# A minibinder against a WYL domain-containing protein

The target was a WYL domain-containing protein from Bacteroidota, and the sequence used may represent just one of its domains.

Target sequence: MPANKNALIRYKIIDKCLRNRYRRWTIEDLVDACSDALYDMEGIDKGVSLRTVQGDIQIMRSDKLGYNAPIEVYENKFYRYADPEYSINENPLNAEDYELMEKAVCLIGEISENETAKELKKVLSKLKEKLLFLL

The site lay mainly on the target's C-terminal helices, where nonpolar residues such as L100, M101, I108, L120 and L127 sat among the charged D97, K103, E119 and K130. Loop residues, including D63, P92, N114 and L135, completed it.

The starting design was an 85-residue minibinder: MEEYFRALDRFFREARRRGPAGGDVRGYAEARRNLLEAAVELAERARRGELSEEELEEFLERAKRYGRELAEYLEEMRRERRRRR

It met the target through helices 2 and 3. Each mutant was made from the best design so far, the incumbent, and compared with it. All structures and all gains or losses in binding were computed, and none was measured.

## Helix 3 and its neighbour on helix 2

R78L, late in binder helix 3, made predicted binding much weaker. The arginine had rested against target L135, and the mutant could not be placed on the target with confidence. Leucine would seem a natural partner for another leucine, so the result may reflect a need for polarity near the target's chain end.

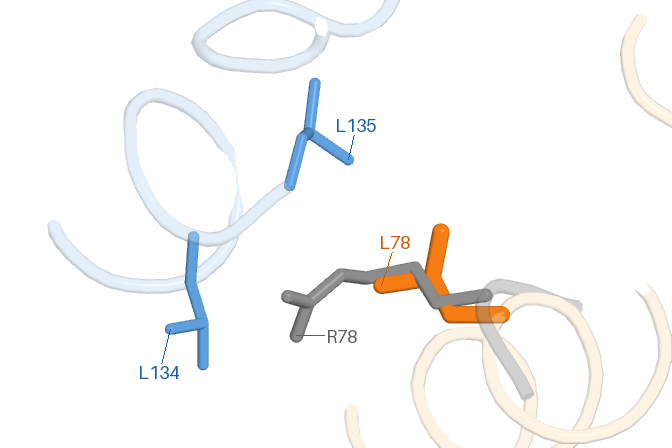
R78L laid onto the earlier design's pose beside target L134 and L135, with the old side chain gray, the new one orange and target residues blue. In every panel, a dashed line is a polar contact in that particular model; the text counts only contacts that most of the models share.

With L56P, early in helix 3, predicted affinity decreased sharply. Binder L56 had lain against target T116 and A117, and no reliable pose emerged for the mutant. Proline lacks the backbone NH that helical hydrogen bonding requires, so it probably distorted the helix as well as removing the leucine's contacts.

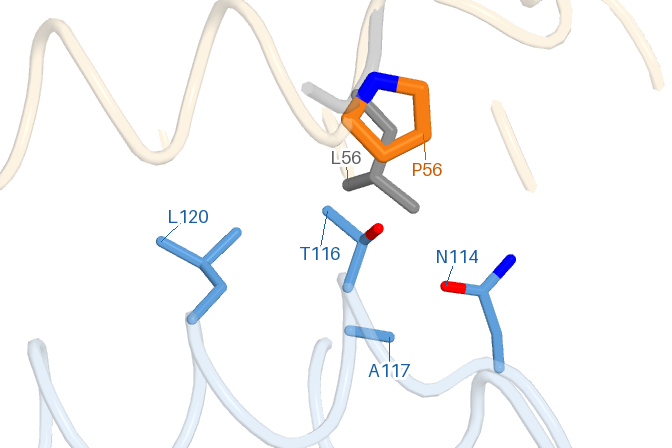
L56P overlaid on the earlier design's pose, with target N114, T116, A117 and L120.

L60Y, a turn further along, underperformed in silico. The leucine had fitted against target T116, E119 and L120, whereas the mutant's placement was uncertain. A rigid ring with a polar tip may have been a poor match for that space.

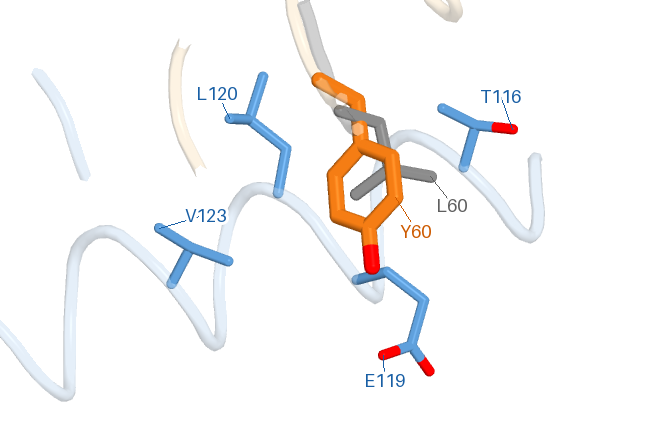
L60Y with target T116, E119, L120 and V123.

A43L, on binder helix 2, came out far behind in the prediction. Alanine had sat against target L107 and I108, and the leucine version gave no dependable complex. The helices plausibly approached too closely here to admit a larger side chain, even a nonpolar one.

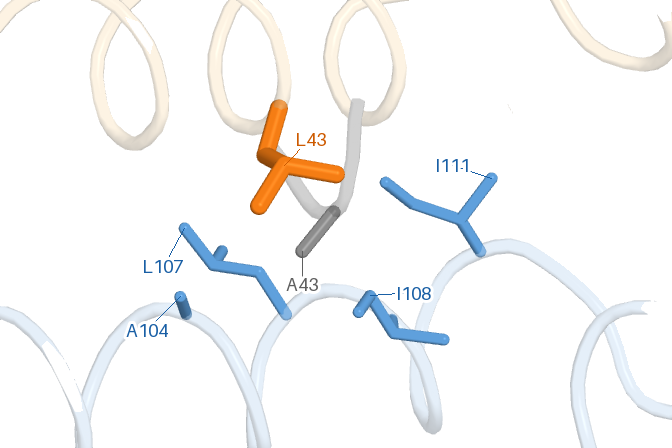
A43L among target A104, L107, I108 and I111.

Back on helix 3, A63Y greatly decreased predicted affinity. The alanine had only grazed target L120, V123 and L127, which might suggest room to fill. Yet the mutant had no trustworthy pose, so any gap was probably too small for tyrosine.

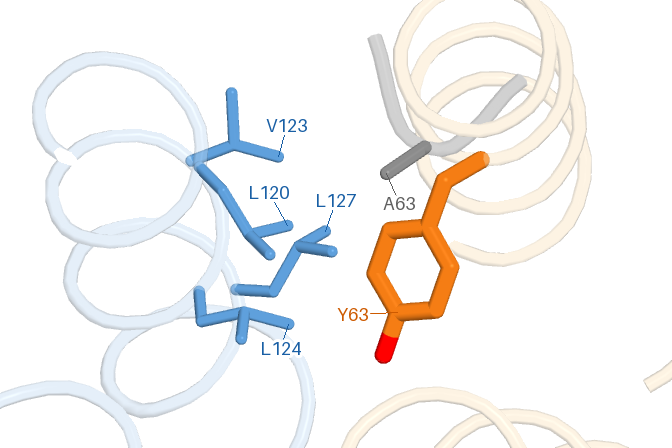
A63Y with target L120, V123, L124 and L127.

Predicted binding was also much weaker for F59I, in the same helix. The phenylalanine had leaned on target L120, and with isoleucine the binder's position became uncertain. Shorter and branched near the backbone, isoleucine may have failed to replace the ring either against the target or within the binder.

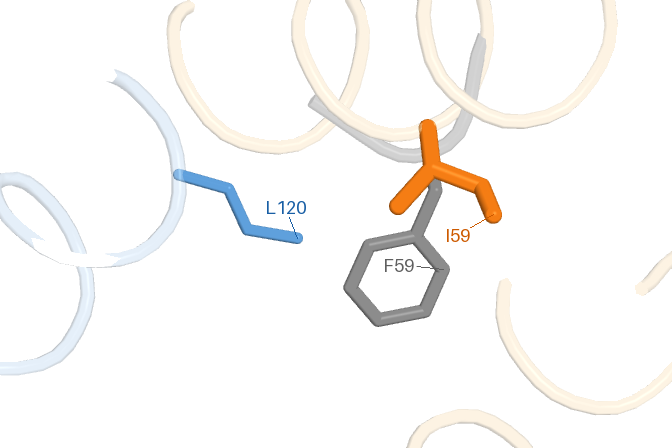
F59I laid onto the earlier design's pose next to target L120.

## The binder's periphery and helix 1

R85P, at the binder's last residue, left predicted affinity about the same and was not kept. The arginine had formed a salt bridge with target D63, while proline made no lasting contact. An exposed ion pair on a mobile chain end often contributes little, which may have been the case here.

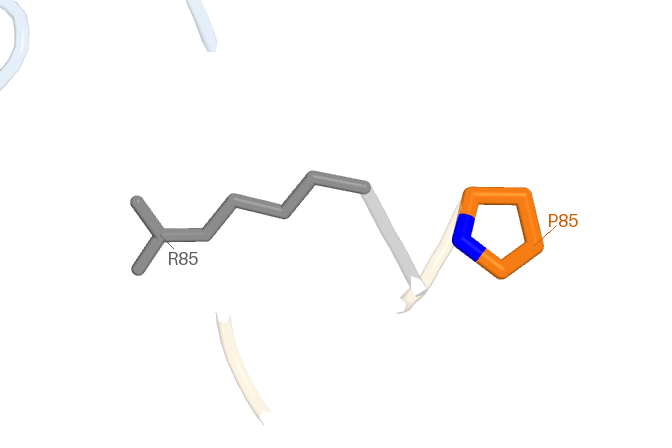
R85P with the old binder laid onto the new pose and no target residue close enough to draw.

E53R, at the start of helix 3, underperformed heavily in silico. Glutamate had hydrogen-bonded to target N114 and T116, and the mutant lacked a credible docking arrangement. Arginine replaced an acceptor with a donor and put positive charge at a helix N-terminus, where negative charge is generally stabilizing. Either effect could have contributed.

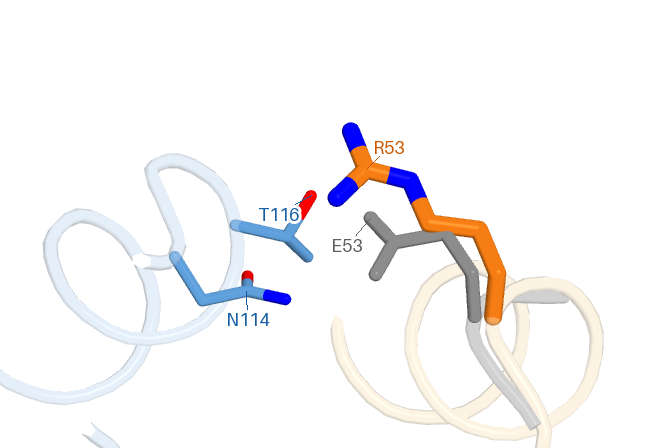
E53R overlaid on the earlier design's pose, with target N114 and T116.

F12R, in helix 1, fell far behind the incumbent in the prediction. The phenylalanine had made no persistent target contact, so lost interface contacts could not explain why the mutant had no reliable pose. The charge may instead have disturbed the packing of the binder's own helices.

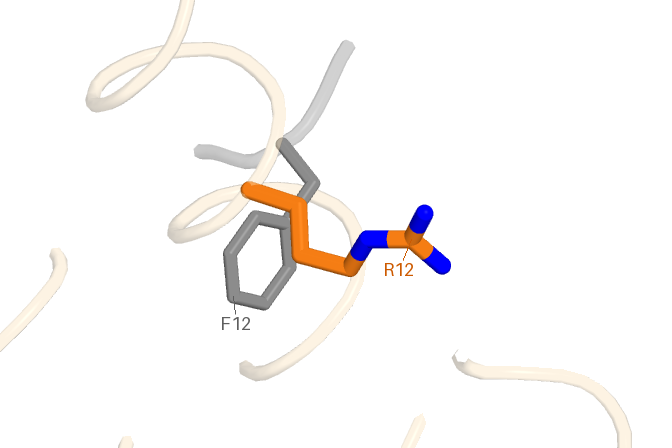
F12R laid onto the earlier design's pose, with no target residue near enough to show.

## Opposite the target's C-terminus

L74F, in the later part of helix 3, weakened predicted binding. Leucine had only brushed target K130, L131 and L134, and phenylalanine settled more firmly against K130 and L134. However, binder R32, E57 and R78 lost their packing against target M101, T116 and L135, respectively. The ring seemed to improve its local fit at the expense of the wider interface.

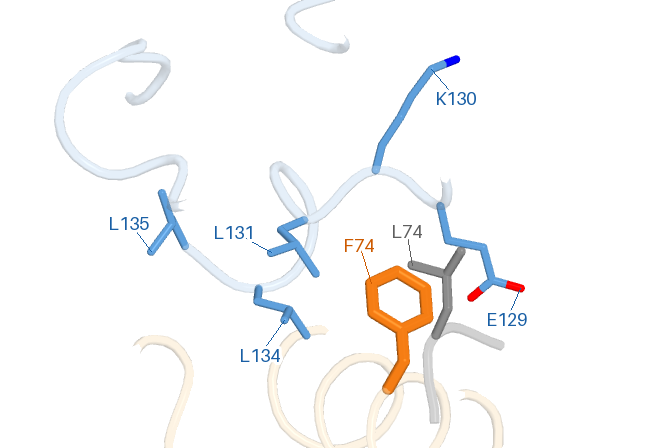
L74F with target E129, K130, L131, L134 and L135.

L74R, at the same position, also came out behind in the prediction. In place of leucine's light contacts, arginine lay against target L134 and hydrogen-bonded to the backbone of F133 and L134, while binder R32 again lost target M101. Such bonds compete with water and may not have repaid the cost of accommodating a longer side chain.

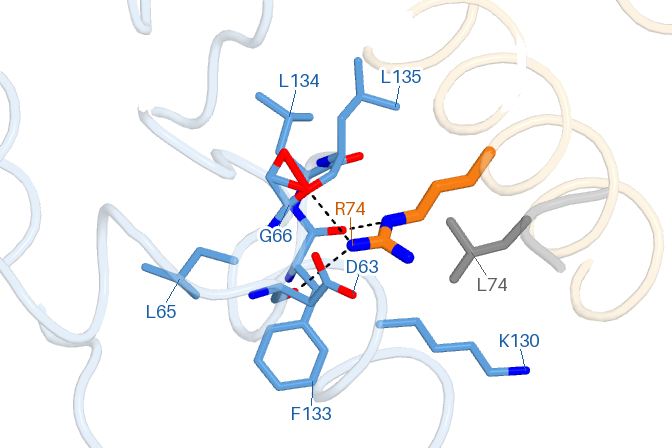
L74R with nearby target residues including D63, K130, F133 and L134.

## The middle of helix 2 and the binder's tail

V40D, in helix 2, caused a large decrease in predicted affinity. Valine had nestled against target K103 and A104, and the mutant could not be docked convincingly. Although the lysine offered an opposite charge, the cost of burying aspartate in a closely packed spot probably outweighed any attraction.

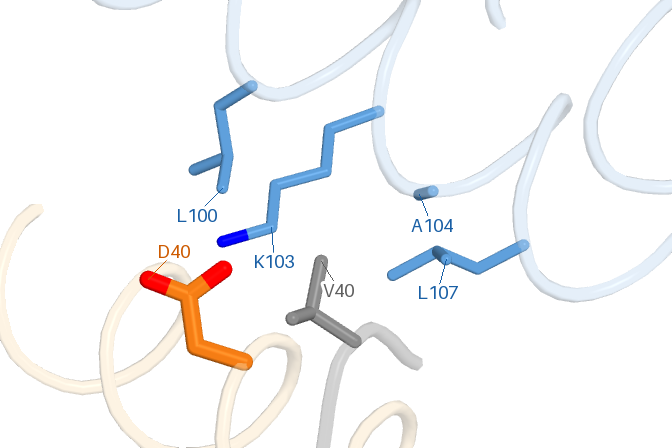
V40D laid onto the earlier design's pose, with target L100, K103, A104 and L107.

R85N, at the tail, came out level in the prediction, and the starting design remained the incumbent. Asparagine gave up the salt bridge to target D63 and found no stable partner. Together with the proline result, this suggested that the bridge was dispensable.

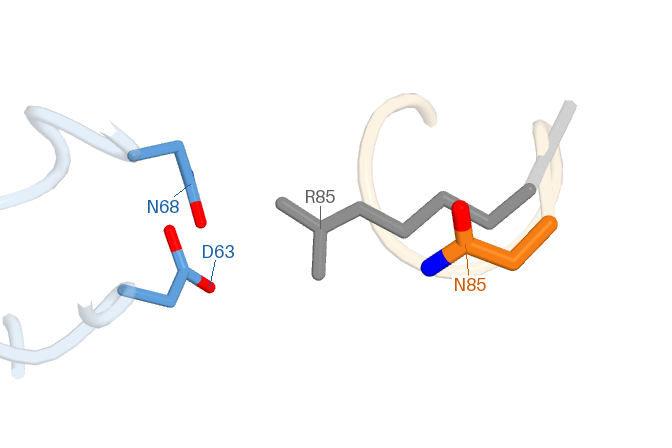
R85N with target D63 and N68.

E37L, in helix 2, made predicted binding much stronger, and this mutant became the incumbent. Both side chains lay against target L100, but leucine offered it a nonpolar partner in place of a charged one, a likely source of the gain.

Contacts also changed elsewhere. Binder L35 and A39 engaged target L124 and I108, respectively, and binder E57 gained a hydrogen bond to target T116. Meanwhile binder A46 left target I111, and binder E53 lost its hydrogen bonds to target N114 and T116. Those bonds were thus apparently not essential, so their loss alone was unlikely to explain E53R.

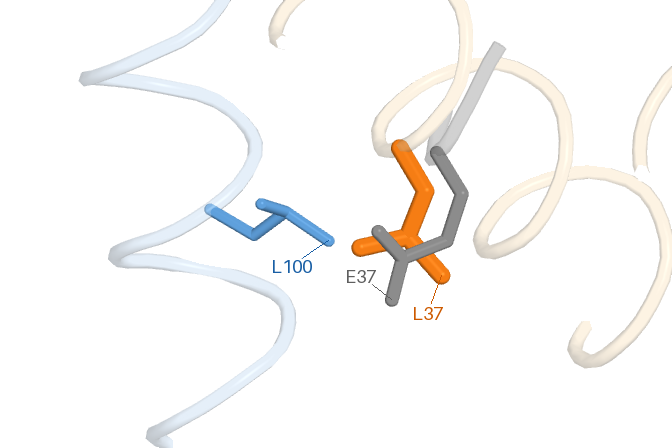
E37L beside target L100.

## The far end of helix 3

R78N, made on the E37L background, left predicted binding essentially unchanged and was not carried forward. In this incumbent R78 had no consistent target contact, and asparagine merely skimmed target L131 and F133, while binder R32 lost its packing with target M101. The contrast with R78L fitted a preference for polarity, although the different backgrounds prevented a clean comparison.

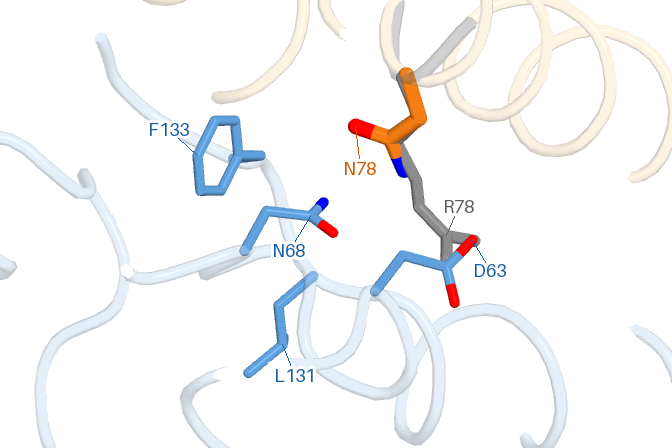
R78N with the old binder laid onto the new pose, showing target D63, N68, L131 and F133.

L74S underperformed the incumbent by a wide margin in silico. Here leucine had pressed against target K130, whereas serine scarcely reached L134 and L135. The binder shifted, regaining the earlier contacts of A46 and E53 but losing those of R32, L35 and A39 with target M101, L124 and I108. Since phenylalanine and arginine had also fallen behind, a medium-sized nonpolar side chain seemed best suited to seating this end.

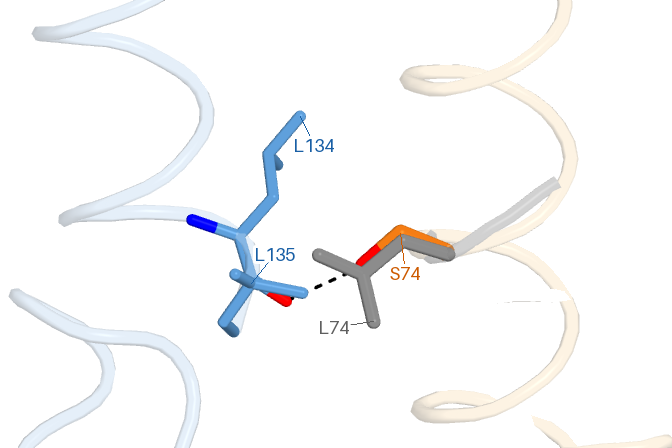
L74S with the old binder laid onto the new pose, beside target L134 and L135.

## The first half of helix 2

With L36F, predicted affinity increased, and the mutation joined E37L in the incumbent. Leucine had contacted target L100 and M101. Phenylalanine kept both and extended to A104, L124 and L127, while binder L70 also came to rest on target L127. The ring appeared to fill a nonpolar groove between the target's helices, where there was room for added bulk.

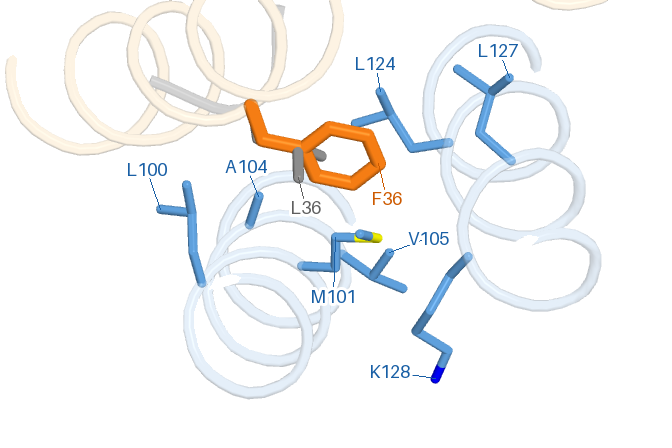
L36F among target L100, M101, A104, V105, L124, L127 and K128.

R32W, a turn earlier, gave weaker predicted binding. Arginine had formed a salt bridge with target D97 and lain along M101, while tryptophan turned to target L93, L127 and L131. The pose moved, restoring the contacts of binder A46 and E53 but separating binder L35, F36 and A39 from target L124, L127 and I108, respectively. The arginine may have helped hold helix 2 in register, and tryptophan may have competed with F36 for target L127.

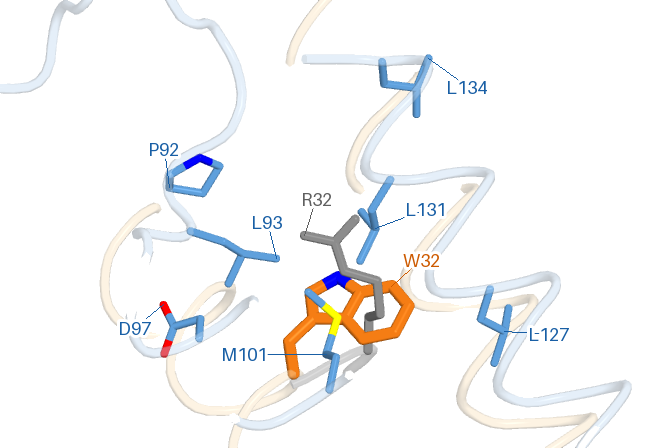
R32W with target P92, L93, D97, M101, L127, L131 and L134.

V25Y, at the start of helix 2, performed about as well as the incumbent in silico and was not adopted. Valine had rested on target P92, whereas tyrosine made only glancing contact with target N89, and binder L70 lost its contact with target L127. This edge of the interface seemed fairly tolerant, though only one substitution was tried.

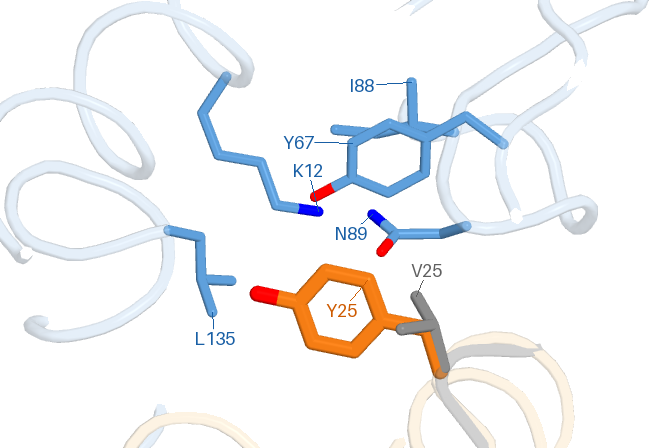
V25Y with the old binder laid onto the new pose, showing target K12, Y67, I88, N89 and L135.

## The interface as a whole

The best design was L36F/E37L, which far outperformed the start in silico and had a confidently predicted interface.

Final sequence: MEEYFRALDRFFREARRRGPAGGDVRGYAEARRNLFLAAVELAERARRGELSEEELEEFLERAKRYGRELAEYLEEMRRERRRRR

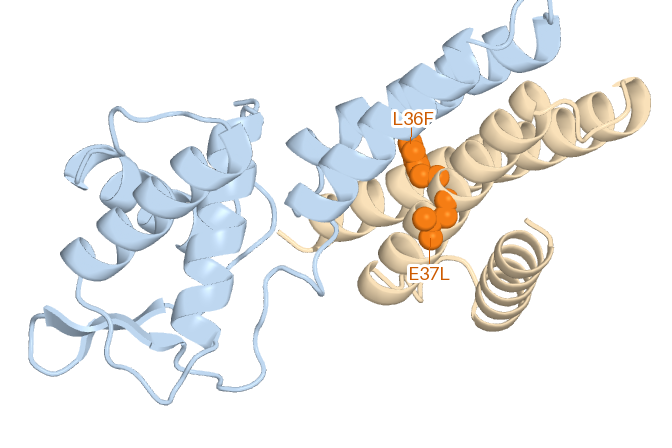
The whole final complex, with the target pale blue, the binder pale orange and the side chains changed by L36F/E37L shown as orange spheres.

The predictions favored a nonpolar face on binder helix 2, with each side chain sized to its place. That meant an aromatic ring at 36 spanning the target's helices, leucine at 37 against target L100, valine at 40 against target K103, A104 and L107, and a small residue at 43. Beside this patch, binder R32 and R33 paired with target D97, and arginine was preferred to tryptophan at 32. Contacts from binder L35 and A39 to target L124 and I108 accompanied the better designs, although neither position was mutated.

On helix 3, the predictions favored keeping E53, L56, F59, L60, a small residue at 63 and leucine at 74. Binder positions 25 and 85 tolerated the changes tried, and 78 accepted asparagine on the E37L background, though leucine there had fared very poorly in the starting design. The changes to avoid were extra bulk at 43, 60 or 63, a larger or much smaller residue at 74, charge at 12, 37 or 40, charge reversal at 53, and proline within helix 3.